Designing a nanobody against a YceI-like protein

The target is a lipid/polyisoprenoid-binding YceI-like domain-containing protein from Pseudomonadota: MSHVQRPGLSRRLLPLLLIPLGLQAGMARAETQHLTLDGHNARSSLHAKSLLGDVDGSFGQVSGSLDYDLSAQTCKVDMSMQVESLQVGRPIMRKLMMSSALLDAGKYPTMHFTGHCVPLVRNGKVITQLVGDLTMRDQTHPVTFITEMIFHHNTLVKLRSSTTFDQRRWGVSTMLHTVHPMVSSTAEITLDADAPATSATRTAKT

The starting nanobody, numbered sequentially along its chain, is: DVQLQASGGGSVQAGGSLRLSCVASQNVSSIFAAGWYRQVPGSQRERVALITRHHIHYAGSVEGRFTISRDNAKNSIYLQMNNLKPEDSAVYYCRAEYDSAYWGQGTQVTVSS

Computed backbone of the complex, before any changes:
């Protein structure tokens, strides 16, 4: 096997040694990448239907971790949202959502998800399921998201996970059928193409 | 690979306290998640407490009575159980998730009324 020598090792020898040398740099396997989640790189949003109009909301305060390995198609997710950071365009609807009939934010200040990726083959394509547990109010139940990987120039730049769940399982009232029980949830995680997610060199250095 | 040694179980009267310990053979500072689970015969294991890099969560039935913690210097995960009730009687298992998940052996907790 031929080895590739670094060009800067000896200036006098570089033109005469165009011999490929075995370097370990190009043979490194992909490793687990670590990304700390916050409001800059992660979004969690929900959509619910109601007789009073649709509710579209996003959480302004998000925290957690993503560990992922693209070659193994594995991931682990730990993500928390501050319930009172939920942004909804209508102030009366936001107040209602914070109430004890719905999210009961005064008693249950956080929503939390922890889970892992499971690759699945469908129609000859690999799709990723994010399988885990969602805690909302005082209940924890399993939830599975379908995860879309979004690439730009062969670099992964975004993960988008989506699902629909029955919020009644967490004790959320439908208020005499005013609010549809099924909620659509989307989480988007933006990966920095310039640096790994575990790098402390971004503005949120530790 | 990773060995988890659980201890601290025993018998106690209702209202009493116990502290469970789980000593890991690898640094607990690098874990993704760790937790305590419990199981009574004939039932599935239930998650009692979870600690991750950023969050701590408890089952509703133990909220305010149990506290999970991590001691990186001792490579240990703890479960402080206060105000114990007979329904807390179970075999308790620790779990640590690095790249893969590992389980400790069970430790029995028995709470008499």
């Amino acid at each position: 096997m031929s080895h590739v020598q670094r060009p800067g090792l000896s200036r006098r020898l570089l033109p005469l040694l165009l011999i490929p040398l075995g370097l370990q740099a190009g043979m490194a396997r992909a490793e687990t990448q670590h990304l700390t989640l916050d409001g800059h790189n992660a979004r969690s949003s929900l959509h619910a239907k109601s007789l009073l109009g649709d509710v579209d909301g996003s959480f302004g305060q998000v925290s957690g971790s993503l560990d992922y390995d693209l070659s193994a198609q594995t991931c682990k997710v730990d993500m928390s949202m501050q319930v009172e950071s939920l942004q909804v365009g209508r102030p009366i609807m936001r107040k209602l959502m914070m109430s004890s009939a719905l999210l009961d934010a005064g008693k249950y200040p956080t929503m939390h998800f922890t889970g892992h990726c499971v690759p699945l083959v469908r129609n000859g394509k690999v799709i990723t399921q994010l399988v885990g547990d969602l805690t909302m109010r005082d209940q924890t139940h399993p939830v599975t998201f379908i995860t879309e990987m979004i690439f730009h120039h062969n670099t992964l730049v975004k993960l988008r996970s989506s699902t629909t769940f029955d919020q009644r399982r967490w004790g959320v009232s439908t208020m005499l059928h005013t609010v549809h029980p099924m909620v659509s949830s989307t989480a988007e995680i933006t990966l920095d193409a310039d640096a790994p997610a575990t790098s402390a060199t971004r503005t949120a250095k530790t | 690979d990773v060995q988890l040694q659980a201890s601290g179980g025993g018998s106690v009267q209702a209202g009493g306290s116990l502290r469970l310990s789980c000593v890991a053979s690898q640094n607990v500072s690098s874990i993704f998640a760790a937790g305590w689970y419990r199981q009574v015969p004939g039932s599935q294991r239930e998650r009692v407490a979870l600690i991750t890099r950023h969050h701590i969560h408890y089952a509703g039935s133990v909220e305010g009575r149990f506290t999970i913690s991590r001691d990186n210097a001792k490579n240990s995960i703890y479960l402080q159980m206060n105000n114990l009730k007979p329904e807390d009687s179970a075999v308790y298992y620790c779990r640590a998730e690095y790249d893969s998940a590992y389980w400790g052996q069970g430790t029995q907790v028995t709470v008499s009324s």

All structures here, and all verdicts on whether a substitution helps or harms binding, come from computation rather than measurement.

What do A34M in CDR1, H55F in CDR2 and E97L in CDR3 do to the starting nanobody, our initial template? Predicted binding is greatly reduced, and no reliable complex emerges. In the template, H55 hydrogen-bonds to target S63 and D78, E97 rests against target K76, and A34 has no lasting contact. Phenylalanine cannot make histidine's side-chain hydrogen bonds, a plausible cause, though the substitutions are not tested separately. As after any fall, the template is kept.

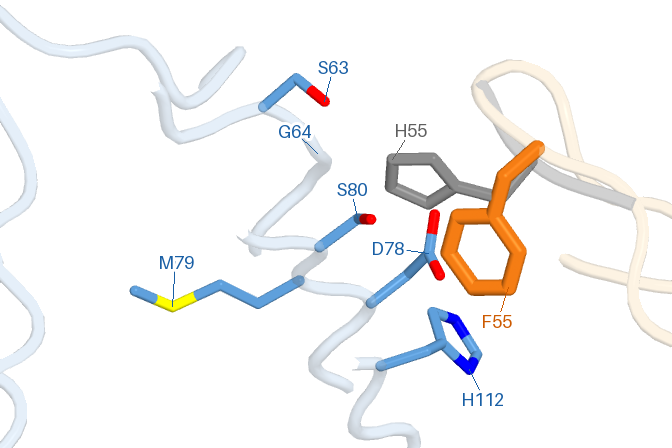
H55F near target S63, D78 and H112, with the old side chain gray, the new one orange and target residues blue. The close-ups each come from a single predicted structure, whose polar contacts are dashed; only those that persist from model to model count as bonds in the text.

How does H57F in CDR2 fare alone? Predicted affinity falls sharply. H57 lies against target H112, whereas the mutant has no dependable binding position. An aromatic ring is evidently not enough, so histidine's polarity or smaller size may matter.

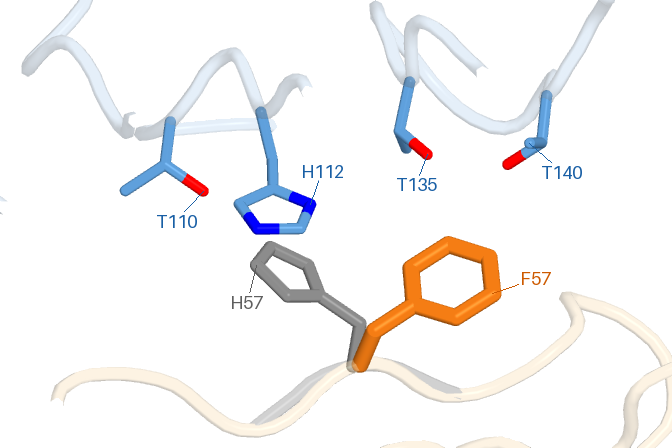
H57F near target T110, H112, T135 and T140.

What follows from A34V with the CDR2 substitutions T52S and H54S? The mutant shows much reduced predicted binding, and its placement is uncertain. In the template, T52 hydrogen-bonds to target D78, while H54 lies along target G64 and S65 and hydrogen-bonds to both. Serine keeps the hydroxyl at 52 but lacks histidine's reach at 54, making H54S a reasonable suspect.

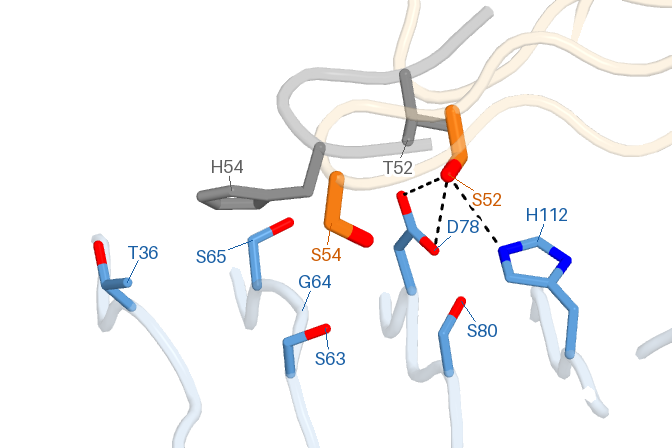
H54S and T52S near target G64, S65 and D78.

What if T52S is combined with E97L and Y98D in CDR3? Predicted binding is improved, and this mutant becomes the template. S52 keeps the hydrogen bond to target D78. Position 97 leaves target K76 to lie against T114, G115 and H116, and D98 forms a salt bridge with K76, which tyrosine only grazed. Elsewhere, binder L50 meets target H112, R53 hydrogen-bonds to target S65, and R95 pairs with target D133. Better placement of the negative charge may contribute, but the gain belongs to the whole set.

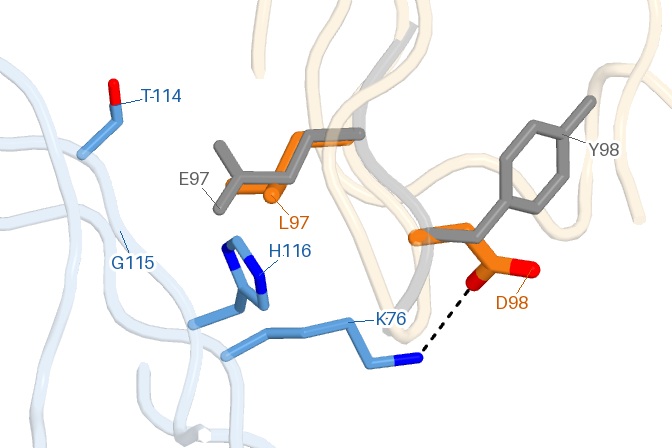
E97L and Y98D near target K76, T114, G115 and H116.

How does the template respond to R53K in CDR2 with L97R and S100H in CDR3? Predicted affinity drops steeply, leaving no trustworthy complex. R53 hydrogen-bonds to target S65 and forms a salt bridge with D67, and lysine may not serve both despite keeping the charge. Arginine at 97 also puts positive charge near target K76. S100 only brushes target H116, so its contacts explain little.

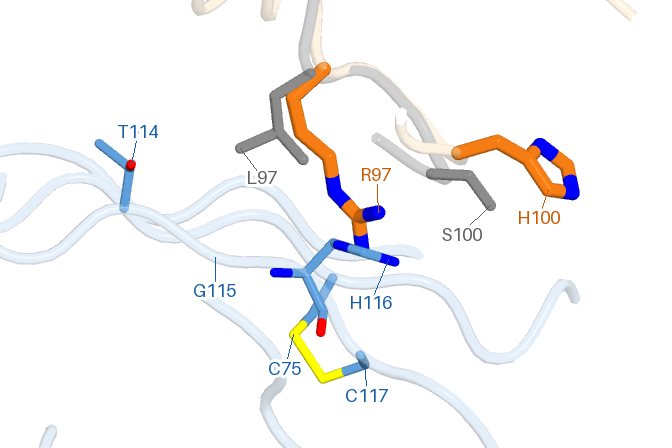
L97R and S100H near target T114, G115 and H116.

What is the effect of A34V together with D99N and A101V in CDR3? Predicted affinity rises, and all three enter the template. N99 stays against target T74 and trades aspartate's salt bridge with K76 for a hydrogen bond. V34 still has no lasting contact, and V101, like alanine, just skims target H116. Binder H57 gains a hydrogen bond to target H112 as L50 leaves that residue, and D98 settles against target K76. These shifts do not clearly explain the gain. With A34V and T52S both tolerated here, suspicion of the earlier H54S grows.

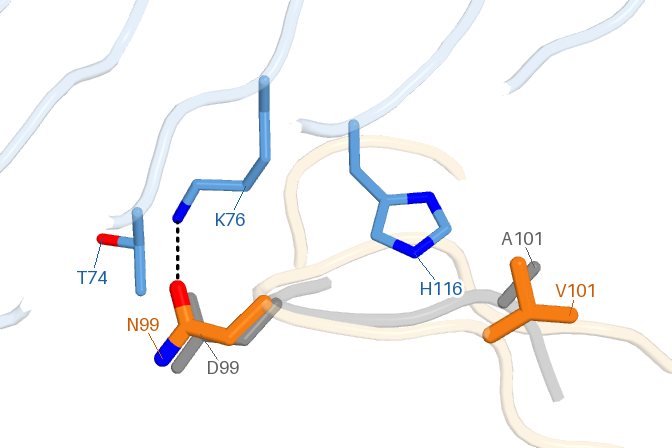
D99N and A101V near target T74, K76 and H116.

What happens with F32W in CDR1, L50K in CDR2 and D98Q? Predicted binding is severely reduced, with no convincing fit. F32 lies across target S65, D67, K76, V77 and D78, where tryptophan may be too large. L50K puts a charge where leucine touches target T114, and D98Q removes the salt bridge to target K76. Any of these could be responsible.

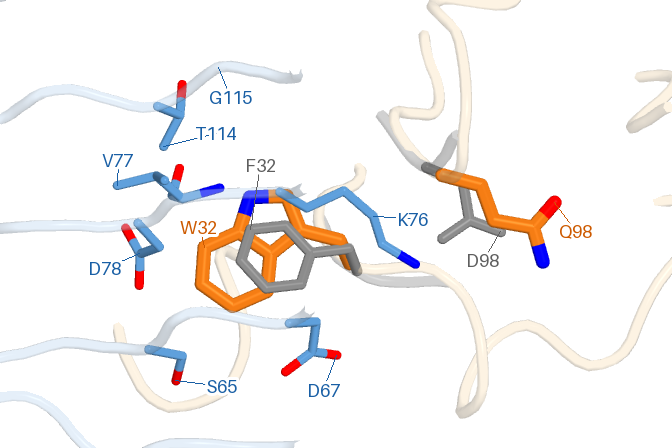
F32W and D98Q near target S65, D67, K76, V77 and D78.

Where do H54Q, H55K and L97W lead? They bring a large fall in predicted affinity and an unresolved binding position. The template's H54 hydrogen-bonds to target S65, while H55 bonds to target S63 and D78 and lies against M79, S80 and H112. Flexible polar chains may imitate these compact rings poorly. Tryptophan could also crowd the target's T114–H116 stretch, where L97 sits.

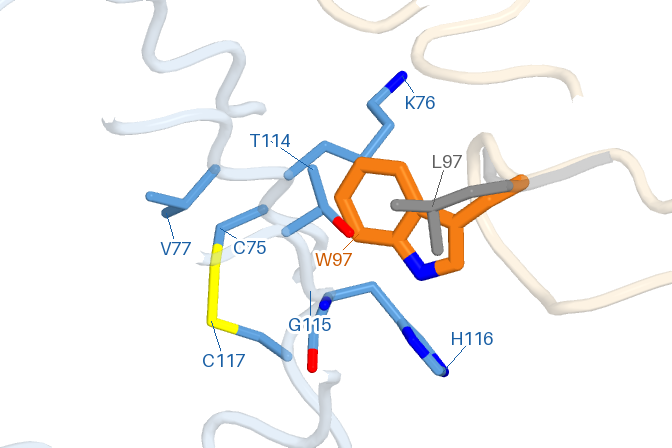
L97W near target K76, T114, G115 and H116.

What about L50F, R53Y and D98L? Predicted binding is much reduced, and the nanobody cannot be placed reliably. The substitutions remove the charges behind the salt bridges from R53 to target D67 and from D98 to target K76, and add bulk beside target T114. Lost charge pairing is a likely, though unisolated, cause.

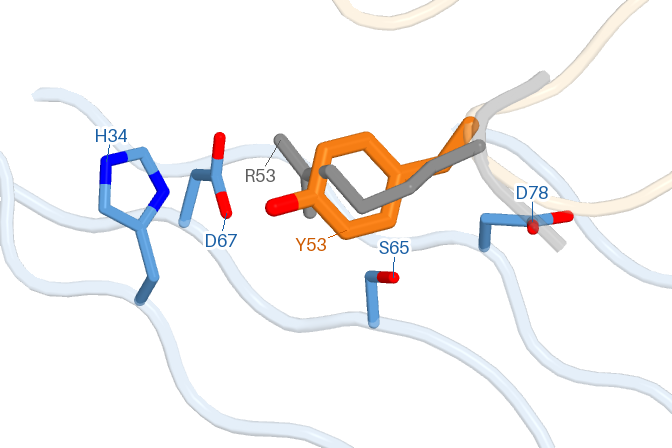
R53Y near target H34, S65 and D67.

What does F32Y do by itself? Predicted affinity falls a long way. F32 fits closely against the target strands carrying S65, D67 and K76–D78, but the tyrosine mutant finds no settled position. The only addition is a hydroxyl, which suggests that this spot lacks room for it or a suitable hydrogen-bond partner. Tight space would also fit the result with F32W.

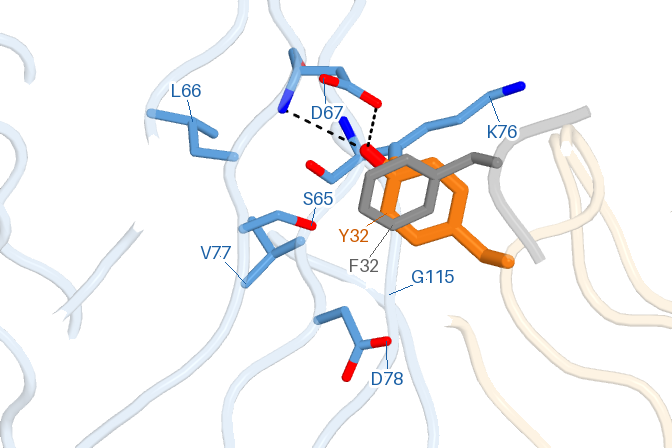
F32Y near target S65, D67, K76, V77 and D78.

And what does D98Y, a return to the starting residue, do alone? Predicted binding is strongly reduced, with no credible complex. D98 lies against target K76 and forms a salt bridge that tyrosine cannot. This suggests that the template depends on the charge pair, consistent with the mutants containing D98Q and D98L.

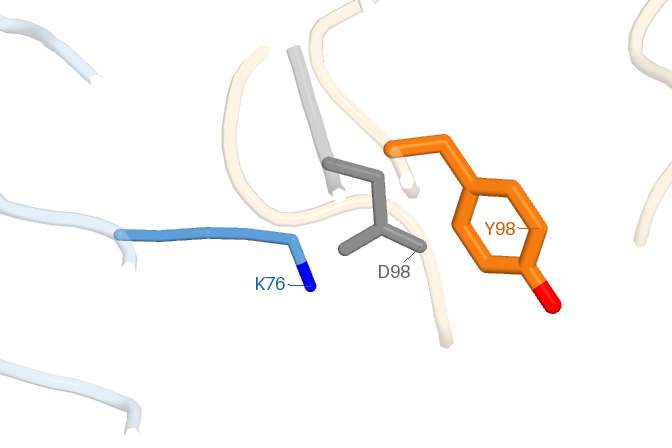
D98Y near target K76.

How do S52I, L97N and S100L work out together? Predicted affinity falls heavily, and the fit becomes uncertain. Isoleucine lacks the hydroxyl that S52 offers target D78. Asparagine may cover target T114–H116 less well than leucine does, while S100 has too little contact with target H116 to suggest an explanation. No single substitution can be blamed.

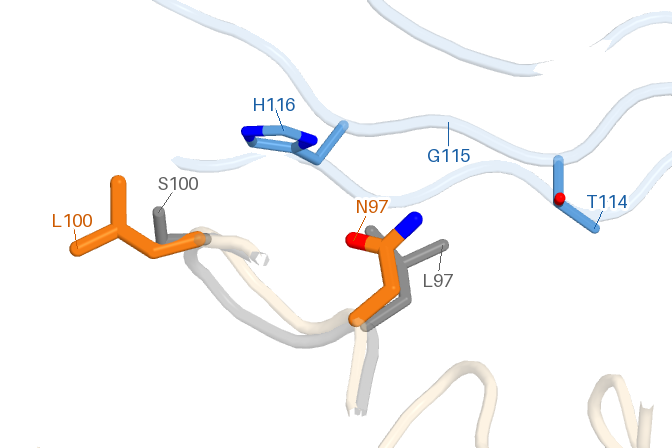
L97N and S100L near target T114, G115 and H116.

What comes of L97Q alone? Predicted binding is improved, and Q97 joins the template. Leucine only rested against target T114–H116, whereas glutamine stays against G115 and hydrogen-bonds to its backbone and to T114. Its amide seems to suit the polar groups along this strand, which the shorter asparagine may not reach. Elsewhere, binder framework residue R47 engages target H112 and T135, and L50 shifts from target T114 to H112. Binder H57 and N99 lose their hydrogen bonds to target H112 and K76, respectively.

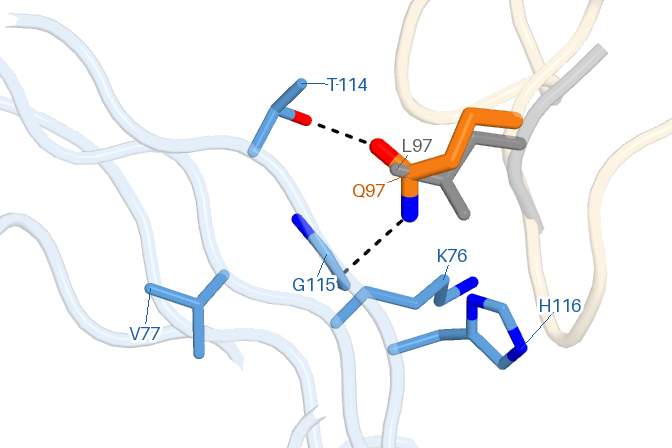
L97Q near target K76, T114, G115 and H116.

What results from S52T, S100E and V101A? The mutant has greatly reduced predicted binding and no well-defined placement. Threonine at 52 previously hydrogen-bonded to target D78, as serine does, and alanine at 101 also appeared in earlier templates. That casts some suspicion on S100E, but S100 and V101 hardly reach target H116, and the contacts leave the fall unexplained.

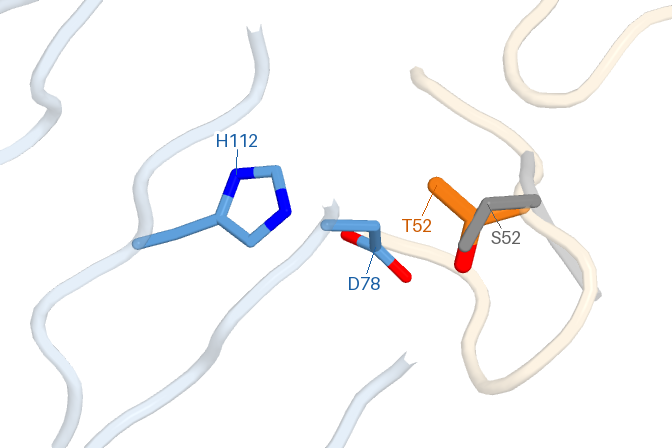
S52T near target D78 and H112.

How does CDR2 take H54S, H55G and I56T? Predicted affinity drops markedly, and no reliable complex remains. In the template, H54 lies against target T36 and G64 and hydrogen-bonds to S65, H55 bonds to target S63 and D78, and I56 has no persistent contact. Removing both rings probably strips away too much of the loop's grip.

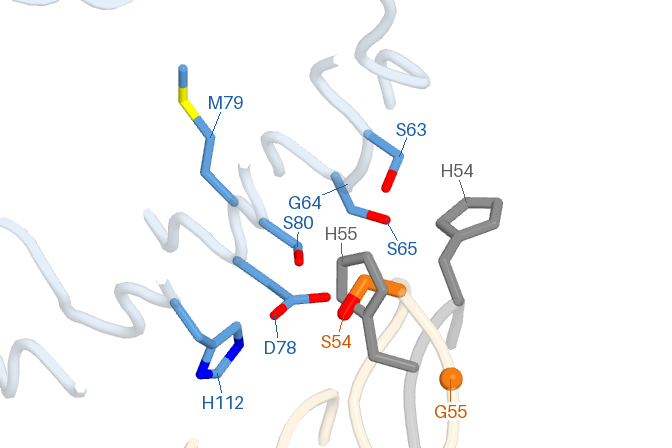
H54S and H55G near target S63, G64, S65, D78 and S80.

The best design overall carries A34V, T52S, E97Q, Y98D, D99N and A101V. Its predicted binding is greatly improved over the start, and its interface is modelled with confidence: DVQLQASGGGSVQAGGSLRLSCVASQNVSSIFAVGWYRQVPGSQRERVALISRHHIHYAGSVEGRFTISRDNAKNSIYLQMNNLKPEDSAVYYCRAQDNSVYWGQGTQVTVSS

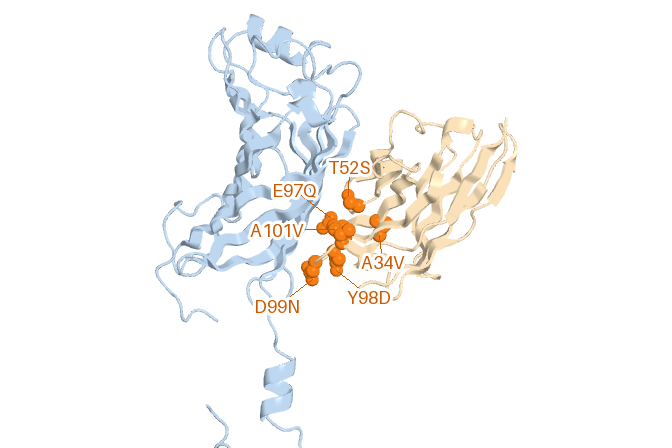
The final complex, with the target pale blue, the binder pale orange and side chains that differ from the start shown as orange spheres.

The predictions favor a binder that meets this target's largely polar strands with closely fitting side chains. Single substitutions give the firmest evidence: phenylalanine at 32 across target S65, D67 and K76–D78, histidine at 57 against target H112, glutamine at 97 to hydrogen-bond with target T114 and G115, and aspartate at 98 to pair with target K76.

Combined substitutions support, less directly, a small hydroxyl side chain at 52 for target D78, arginine at 53 for target S65 and D67, and histidines at 54 and 55 for target S63–S65 and D78. In the final model, binder Y37 and R95 also engage target D133, and R47 engages target H112 and T135, though these positions are never varied. The predictions argue against enlarging F32, replacing the CDR2 histidines, removing the charges at 53 and 98, or placing a bulky or positive residue at 97.